Antibody Fv against the TrmB N-terminal domain: interface and variants

The surface covered by the binder is a mostly helical face of the target, a transcription regulator TrmB N-terminal domain-containing protein, bordered by loops and a strand edge. It is polar and strongly charged, with acidic and basic patches around a small greasy, aromatic area. The binder is an antibody Fv, a paired VH and VL. Structures and outcomes on this page alike come from computation, not from measurement.

Target sequence: MSDKMLETETASATAPSLPRELQSPRAKLVYLYLTTNGDATVSEMGESLGMKKLSLYSILKTLRSEGLVDCDGDCYVPN

Starting design: VH: QVQLQQPGAELVKPGASVRLSCKASGYTSTIREMYWVRQRPGQGLQSIGGITSSRRRINFNERFKTKATLTVDKSSSIAYLQLNSLTSEDSAVYYCTREVPDEDNPYTGYWGQGTLVTVSA VL: DIQMTQTTSSLSASLGDRVTISCRASQDIDDALNWYQQKPDGTVKLLIYYTNNLQSGVSSRFSGSGSGTDYSLTIKNLEQEDIATYFCQQDDSYPWTFGGGTKLEIK

Computed backbone of the complex, before any changes:
């Protein structure tokens, strides 16, 4: 049973492959910024974190696809 | 659908001030940031700058430091551009624009239709 | 300020043509280059963001390319509704700056 449970849970009850942002220092920084500040626009994150908006767009798209952030009007917010 | 509504025209005299409005409406009318751009007759677009609902200027063109004052009224979903000490060089179309991310596009720019400001004696 | 230059101010082409509009920045802008369409009535809309990303709802006849200081917008299979002025804009540094525009006319 435990072996079959492990095979059935190749993806495990936790994220079986860590979300890409959890493996990236910049993605962790963006997520931490949002959880600390409650919300932010891309412009605000770019200025505060010293990051190019193109990088932020890529990171935010990934974080959103993983359910870690969402959009609220102009802003990204942590989930 | 996001919409930015601007009055069509303003006629003002030299030396006066005018306050231009930009009302956000649609499913995401709350404004966190708004940007303003002007276009003088027969010319290209010139950035004025942006304002956040926390009253912080962003992407601000220092050329407009004393000419333009930007505000946002978050509760009414209206952003304002006040132009001071108007001269004929300020005659232009003034656009508001904002970025609203959606599921497929982290960068989606929306533009108002523009307000034609005419400065004439 | 970063200067954006569109050396071609006016371009004339025929329906069905492929046209390319050039834009040059005074310094490297790291792909932070957007393209806008301004219709004759003054309506402005975003076409391409960050060099080559097509905005949702924009025809795939539009495409962007470039890097560093040199960027271009390509419109293939030109249609009547493409009559407009096209502006590049850099989003790398404050303040954002725009090219002077390229007016596209159909012969």
């Amino acid at each position: 049973m435990s072996d079959k449970m492990l095979e059935t849970e190749t993806a495990s009850a936790t994220a079986p492959s860590l979300p890409r942002e959890l493996q990236s220092p910049r993605a962790k920084l963006v997520y931490l910024y949002l959880t600390t500040n409650g919300d932010a626009t891309v412009s605000e994150m770019g200025e505060s974190l010293g990051m190019k908006k193109l990088s932020l767009y890529s990171i935010l798209k990934t974080l959103r696809s993983e359910g870690l952030v969402d959009c609220d009007g102009d802003c990204y917010v942590p989930n | 659908q996001v919409q930015l509504q601007q009055p069509g025209a303003e006629l003002v005299k030299p030396g006066a001030s005018v306050r231009l409005s930009c009302k956000a409406s649609g499913y995401t009318s709350t404004i966190r940031e708004m940007y303003w751009v002007r276009q003088r007759p027969g010319q290209g677009l010139q950035s004025i700058g942006g304002i956040t609902s926390s009253r912080r200027r962003i992407n601000f063109n220092e050329r407009f430091k004393t000419k333009a004052t930007l505000t946002v009224d978050k509760s009414s979903s209206i952003a304002y551009l006040q132009l001071n000490s108007l001269t004929s060089e300020d005659s232009a179309v003034y656009y508001c624009t904002r970025e609203v991310p959606d599921e497929d596009n982290p960068y989606t720019g929306y533009w108002g239709q523009g307000t034609l400001v005419t400065v004439s004696a | 300020d970063i200067q954006m230059t569109q050396t071609t101010s006016s371009l004339s082409a025929s329906l069905g043509d492929r046209v390319t509009i050039s834009c040059r920045a005074s310094q490297d802008i790291d792909d932070a280059l957007n393209w806008y369409q301004q219709k004759p009535d003054g309506t402005v809309k975003l076409l391409i963001y960050y060099t080559n990303n097509l905005q949702s709802g924009v025809s795939s006849r539009f495409s962007g390319s470039g890097s560093g200081t040199d960027y271009s917008l390509t419109i293939k299979n030109l249609e009547q509704e493409d009559i407009a002025t096209y502006f590049c804009q850099q989003d790398d540094s404050y303040p954002w700056t725009f090219g002077g525009g390229t007016k596209l006319e159909i012969k």

Numbering runs sequentially along each chain. Binder residues carry the prefix H: or L:; residues without a prefix belong to the target. In the starting model, H:R32 in CDR-H1 pairs with D39 and E44, while H:E33 and H:Y35 hydrogen-bond to T41 and S43. H:R56 in CDR-H2 pairs with E47. In CDR-H3, H:R98 pairs with D74, H:E99 pairs with K53, and H:P101 sits against C71, D74 and Y76. H:P106 and H:Y107 cover Y57. The light chain adds L:Y50 over L54 and Y57, with L:D91 and L:D92 facing K53 and K52.

When H:E103S and L:Q55Y are introduced, the complex with the target is predicted to be weaker. H:E103, in CDR-H3, only grazes R64 in the starting design, and L:Q55, in CDR-L2, has no lasting contact. The model finds no reliable placement for the variant, so new contacts cannot be read. Serine gives up an acid near a basic residue, which may contribute, but the two mutations are not separated. The starting design remains the current lead.

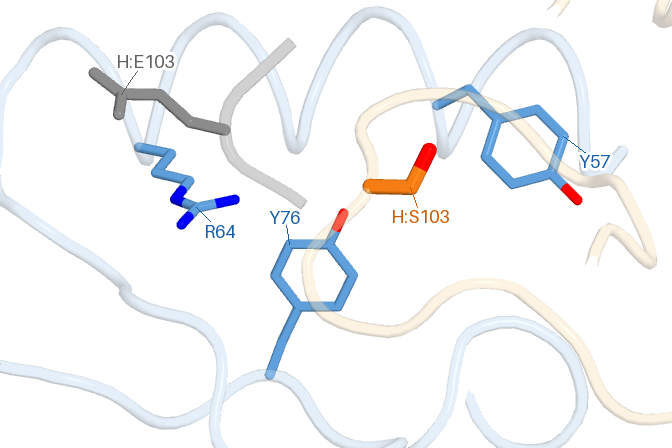
Close-up of H:E103S laid onto the earlier design's pose, with the old side chain gray, the new one orange, and target residues Y57, R64 and Y76 blue. These views use one predicted model apiece and draw its polar contacts as dashes; the text goes by what most predictions agree on, which may be fewer bonds.

The binder bearing L:Y50L and L:D92S is predicted to stick to the target about as well as the current lead. In CDR-L2, leucine keeps the tyrosine's packing on L54 and Y57, plausibly because both side chains offer a greasy surface. In CDR-L3, serine has no charge, and the salt bridge from L:D92 to K52 disappears without a visible cost to the pair. The lead does not change.

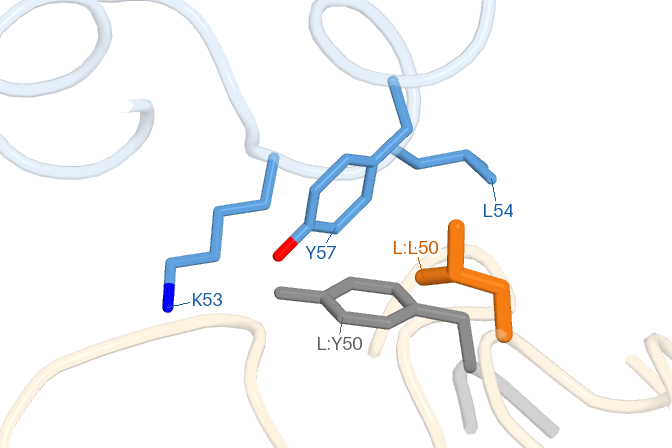
Close-up of L:Y50L beside target residues K53, L54 and Y57.

Substitution set H:R56K and H:I58R; predicted standing against the current lead: about level. Both positions are in CDR-H2. The lead's H:R56 forms a salt bridge with E47, while H:I58 only brushes S43 and E47. In the variant, H:K56 makes slight contact with E47, and H:R58 takes over the salt bridge and packs on E44. The likely reason for the even result is that a positive charge still faces the acidic helix. The lead stays as it is.

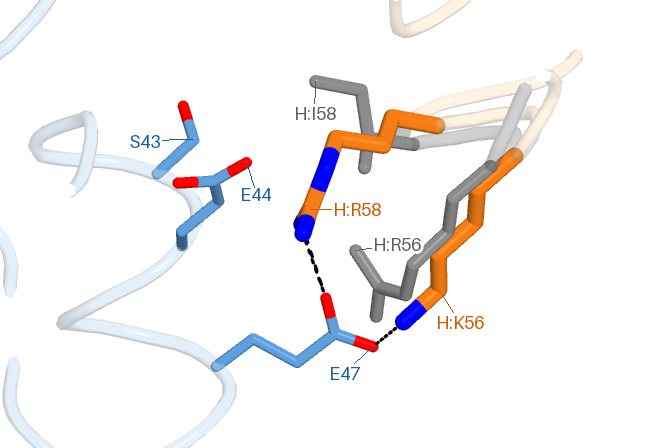
Close-up of H:I58R and H:R56K beside target residues S43, E44 and E47.

The binder is altered by H:E103T and H:Y107P, and its predicted grip on the target is loosened. Both mutations are in CDR-H3. H:E103 has its marginal contact with R64, whereas H:Y107 packs on Y57. No trustworthy pose emerges for the variant. Proline lacks tyrosine's aromatic ring and stiffens the backbone, so it may disturb the loop, though threonine at 103 could share the blame. The lead is retained.

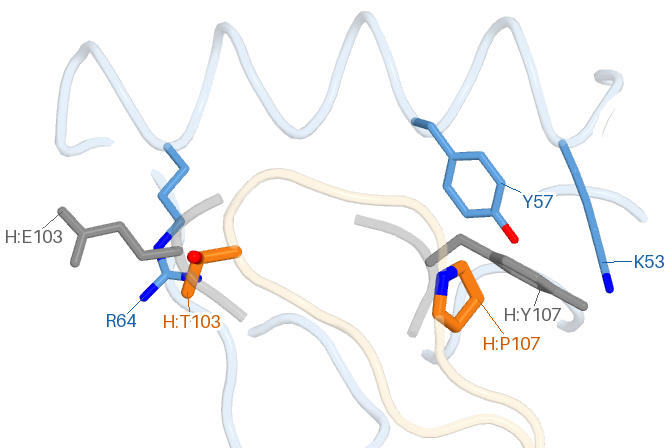
Close-up of H:Y107P and H:E103T beside target residues K53, Y57 and R64.

In the L:D91Y variant, the interaction with the target is predicted to be weakened. This single mutation in CDR-L3 replaces an acid that forms a salt bridge with K53. The new placement is unreliable, so the fate of that contact is unclear. Tyrosine is much larger than aspartate and uncharged, and its bulk may be hard to accommodate here. The lead is unchanged.

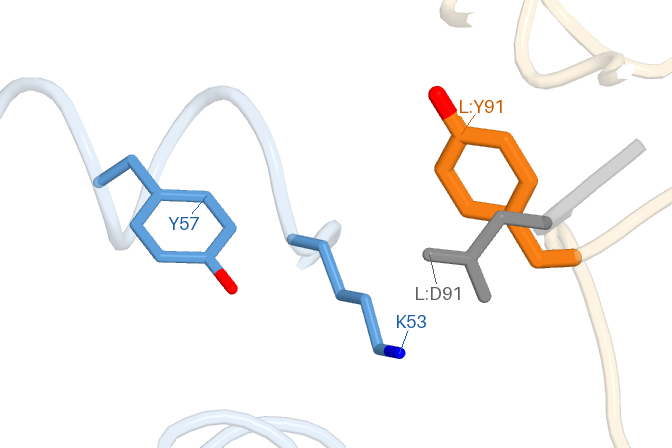
Close-up of L:D91Y beside target residues K53 and Y57.

When H:E33D and H:T52R are introduced, the complex is predicted to be far weaker. H:E33, in CDR-H1, hydrogen-bonds to T41, packs on it, and makes a backbone hydrogen bond to D74. H:T52, in CDR-H2, barely reaches E44. Neither new residue can be placed with confidence. Aspartate keeps the charge but is shorter, which may disturb a close fit; the arginine's share is unknown. The variant is set aside.

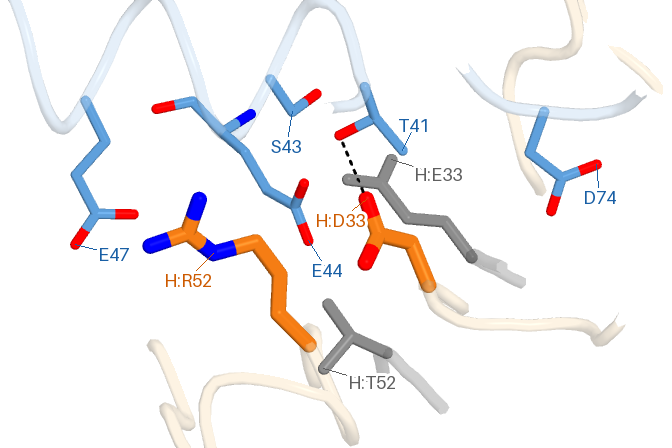
Close-up of H:E33D and H:T52R beside target residues T41, S43, E44, E47 and D74.

The binder bearing H:E103Y and L:Y94R is predicted to stick to the target about as well as the current lead. In CDR-H3, H:Y103 packs on R64, where the glutamate made only a glancing contact. In CDR-L3, L:Y94 has a slight contact with S43 that arginine does not keep. Tyrosine's larger surface probably accounts for the added packing, but the pair shows no overall gain. The lead stands.

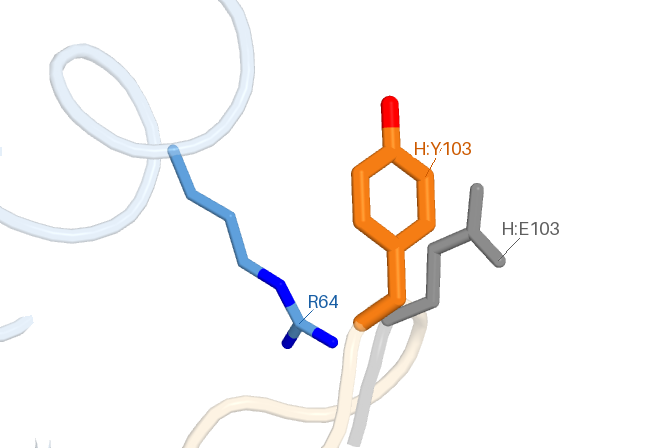
Close-up of H:E103Y beside target residue R64.

Substitution set H:E33N and H:R56D; predicted standing against the current lead: far below it. The lead's H:E33 contacts T41 and D74, and its H:R56 forms a salt bridge with E47. The variant has no dependable pose. Aspartate at 56 puts a negative charge where a positive one faced an acid, so repulsion is a reasonable suspect, but asparagine at 33 changes at the same time. The lead is kept.

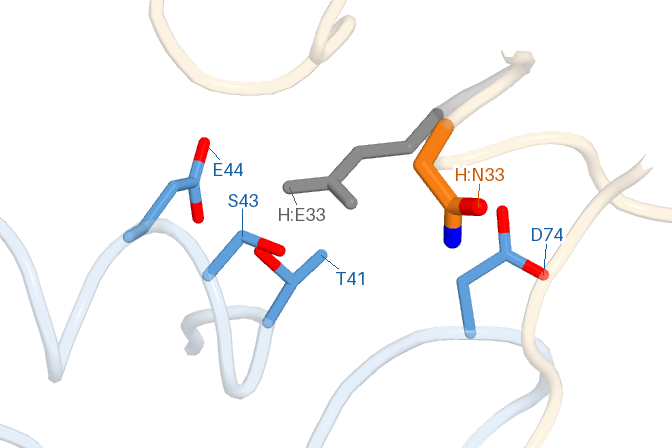
Close-up of H:E33N laid onto the earlier design's pose, beside target residues T41, S43, E44 and D74.

The binder is altered by H:E103K and L:D31G, and its predicted grip on the target is tightened. In CDR-H3, H:K103 makes a backbone hydrogen bond to R64, replacing the glutamate's faint contact. In CDR-L1, residue 31 grazes L54 both before and after. The new bond may help, and because it comes from the backbone it does not require the lysine's charge to suit R64. The mutations are not tested apart. Both are carried forward in the new current lead.

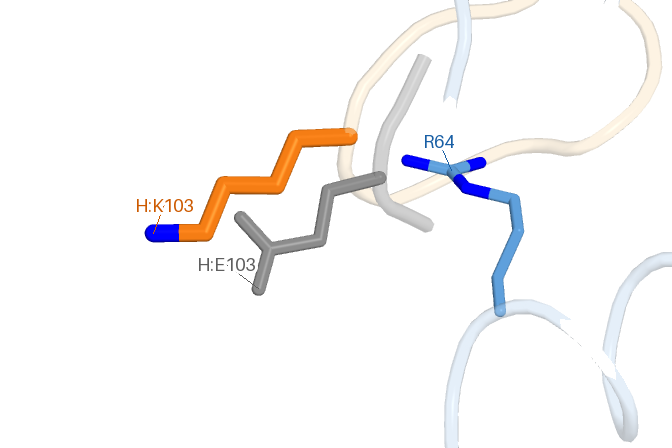
Close-up of H:E103K beside target residue R64.

In the H:P106F and H:G109T variant, made on that lead, the interaction with the target is predicted to be strengthened. Both positions are in CDR-H3. H:P106 packs on Y57 and has a backbone hydrogen bond to Y76; H:F106 gives up that bond but packs on Y57, S58 and K61. Residue 109 has no lasting contact in either form. H:I58 now packs on S43 and E47, and L:W96 on K53. Phenylalanine's larger aromatic surface is a likely contributor. Both mutations join the current lead.

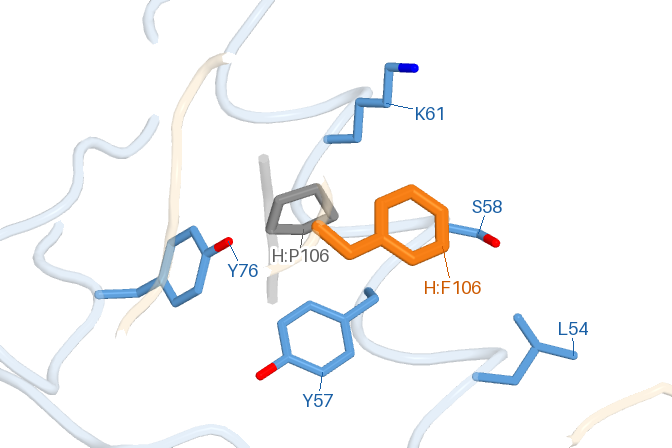
Close-up of H:P106F beside target residues L54, Y57, S58, K61 and Y76.

When H:N59Q and L:Y50S are introduced, the complex is predicted to be no different overall. In CDR-H2, H:Q59 gains a backbone hydrogen bond to E47, which asparagine barely touches. In CDR-L2, serine keeps contact with L54 but loses Y57, as expected of a smaller side chain. H:F106 now reaches L54 and H:Y107 engages K53, while H:I58 leaves S43. These gains may offset the losses. The lead remains in place.

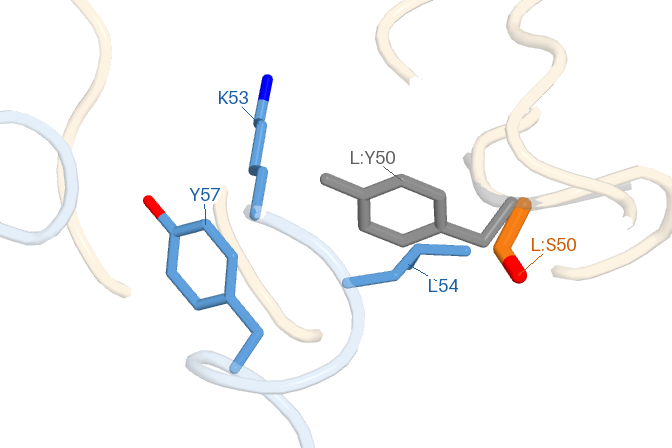
Close-up of L:Y50S beside target residues K53, L54 and Y57.

The binder bearing H:E33I is predicted to stick to the target about as well as the current lead. In CDR-H1, the lead's glutamate hydrogen-bonds to T41 and S43 and packs on T41, but its negative charge lies close to that of E44. Isoleucine keeps only the packing on T41. Losing the hydrogen bonds may be balanced by removing the like charge. Nearby, H:R56 gains a hydrogen bond to S48. The lead is not replaced.

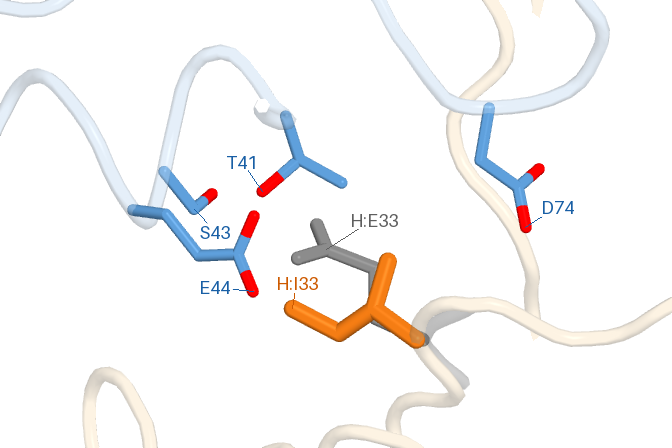
Close-up of H:E33I beside target residues T41, S43, E44 and D74.

Substitution set H:F106I and L:Y94H; predicted standing against the current lead: below it. In CDR-H3, H:I106 still packs on Y57 and K61 and gains a backbone hydrogen bond to Y76, but loses S58. In CDR-L3, L:H94 lacks even the slight S43 contact of tyrosine. Packing by H:I58 on S43 and E47, and by L:W96 on K53, also goes. Isoleucine's smaller, non-aromatic side chain may support this area less well. The lead holds.

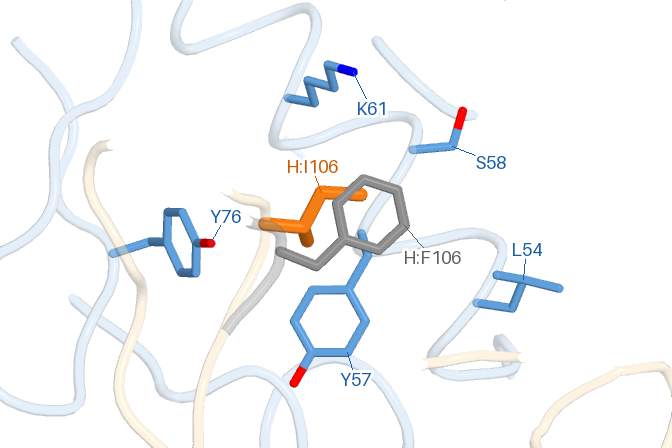
Close-up of H:F106I beside target residues L54, Y57, S58, K61 and Y76.

The binder is altered by H:D102N and L:D30F, and its predicted grip on the target is kept about as it was. In CDR-H3, H:D102 makes a backbone hydrogen bond to R64; H:N102 only skims R64 and C71. In CDR-L1, L:D30 grazes L54, and phenylalanine adds just a faint contact with K52. H:Y107 gains packing on K53, while L:W96 loses it. These small exchanges may roughly cancel. The lead carries on.

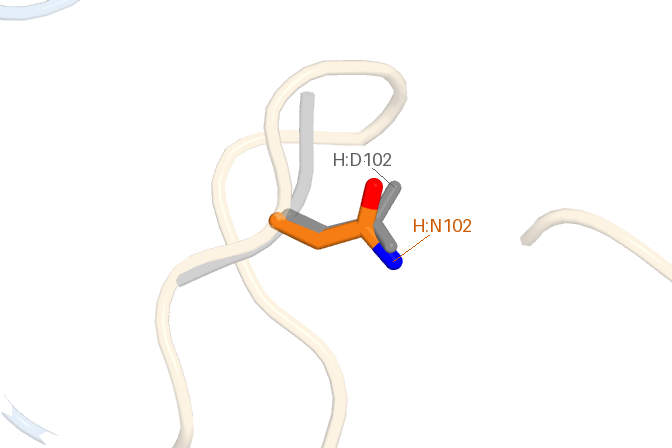
Close-up of H:D102N, with no target residue close enough to be drawn.

In the L:W96D variant, the interaction with the target is predicted to be strengthened. The lead's tryptophan, in CDR-L3, packs on K53. Aspartate has no lasting target contact, and neighboring L:D91 loses both its packing and its salt bridge with K53. The listed contacts therefore do not explain the improvement. This single mutation is carried forward, making a new current lead.

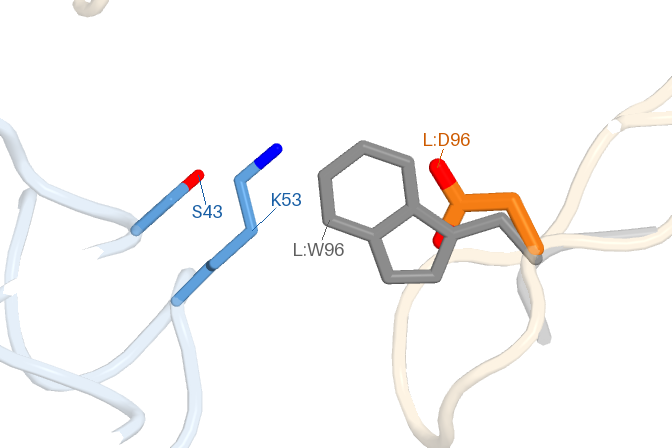
Close-up of L:W96D beside target residues S43 and K53.

When H:E33D and H:F106H are introduced, the complex is predicted to be far weaker. In CDR-H1, aspartate keeps the hydrogen bond to T41 but not the one to S43, and remains close to E44. In CDR-H3, the lead's H:F106 packs on Y57 and K61, whereas histidine has no lasting contact. H:I58 also loses S43 and E44. Histidine's smaller, more polar ring may suit this greasy contact poorly, but the two effects cannot be separated. The lead is unchanged.

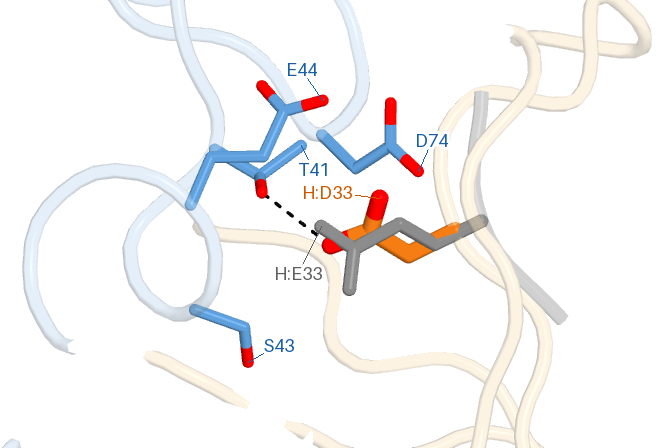
Close-up of H:E33D beside target residues T41, S43, E44 and D74.

The best design overall is therefore the lead carrying H:E103K, L:D31G, H:P106F, H:G109T and L:W96D. It is predicted to bind far better than the starting design, with a confidently modelled interface.

Final design: VH: QVQLQQPGAELVKPGASVRLSCKASGYTSTIREMYWVRQRPGQGLQSIGGITSSRRRINFNERFKTKATLTVDKSSSIAYLQLNSLTSEDSAVYYCTREVPDKDNFYTTYWGQGTLVTVSA VL: DIQMTQTTSSLSASLGDRVTISCRASQDIDGALNWYQQKPDGTVKLLIYYTNNLQSGVSSRFSGSGSGTDYSLTIKNLEQEDIATYFCQQDDSYPDTFGGGTKLEIK

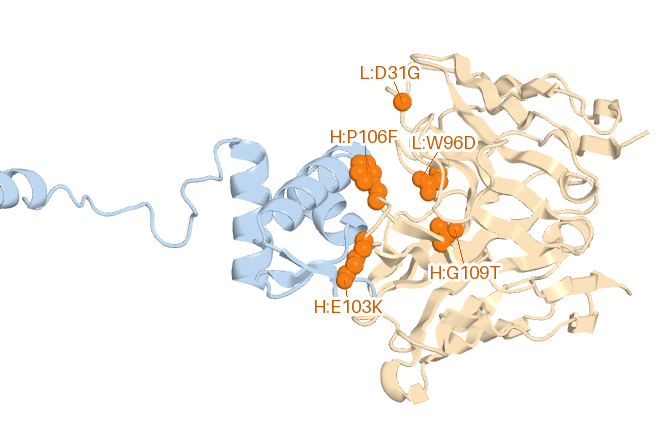
The whole final complex, with the target pale blue, the binder pale orange, and the side chains that differ from the start shown as orange spheres.

What this target wants, as far as the predictions go, is a heavy chain that matches its charges and covers Y57. On the acidic side, they favor positive side chains: H:R32 toward D39 and E44, H:R98 toward D74, and a positive charge from H:56 or H:58 toward E47. An acid at H:56 is best avoided, although its poor showing came alongside a change at H:33. Toward K53, H:E99 supplies the matching negative charge. H:R32, H:R98 and H:E99 were never varied, so their importance is inferred from contacts alone.

At H:106, the predictions favor a large aromatic side chain over Y57 and K61; phenylalanine does better than proline, isoleucine or histidine, though always with a second mutation present. H:Y107 is worth keeping, and proline there is a risk. At H:33, glutamate or isoleucine is acceptable, while the aspartate and asparagine variants fare badly in combination. At H:103, lysine appears in an improved pair, tyrosine in a neutral one, and serine and threonine in weaker ones.

The light chain looks more forgiving. L:50 tolerates leucine or serine, and L:92 may not need its salt bridge. L:W96D helps for reasons the contacts do not show, even as L:D91 lets go of K53. That makes the bulk of tyrosine at L:91 a likelier problem than the lost charge pair, and a reminder that counting contacts alone can mislead.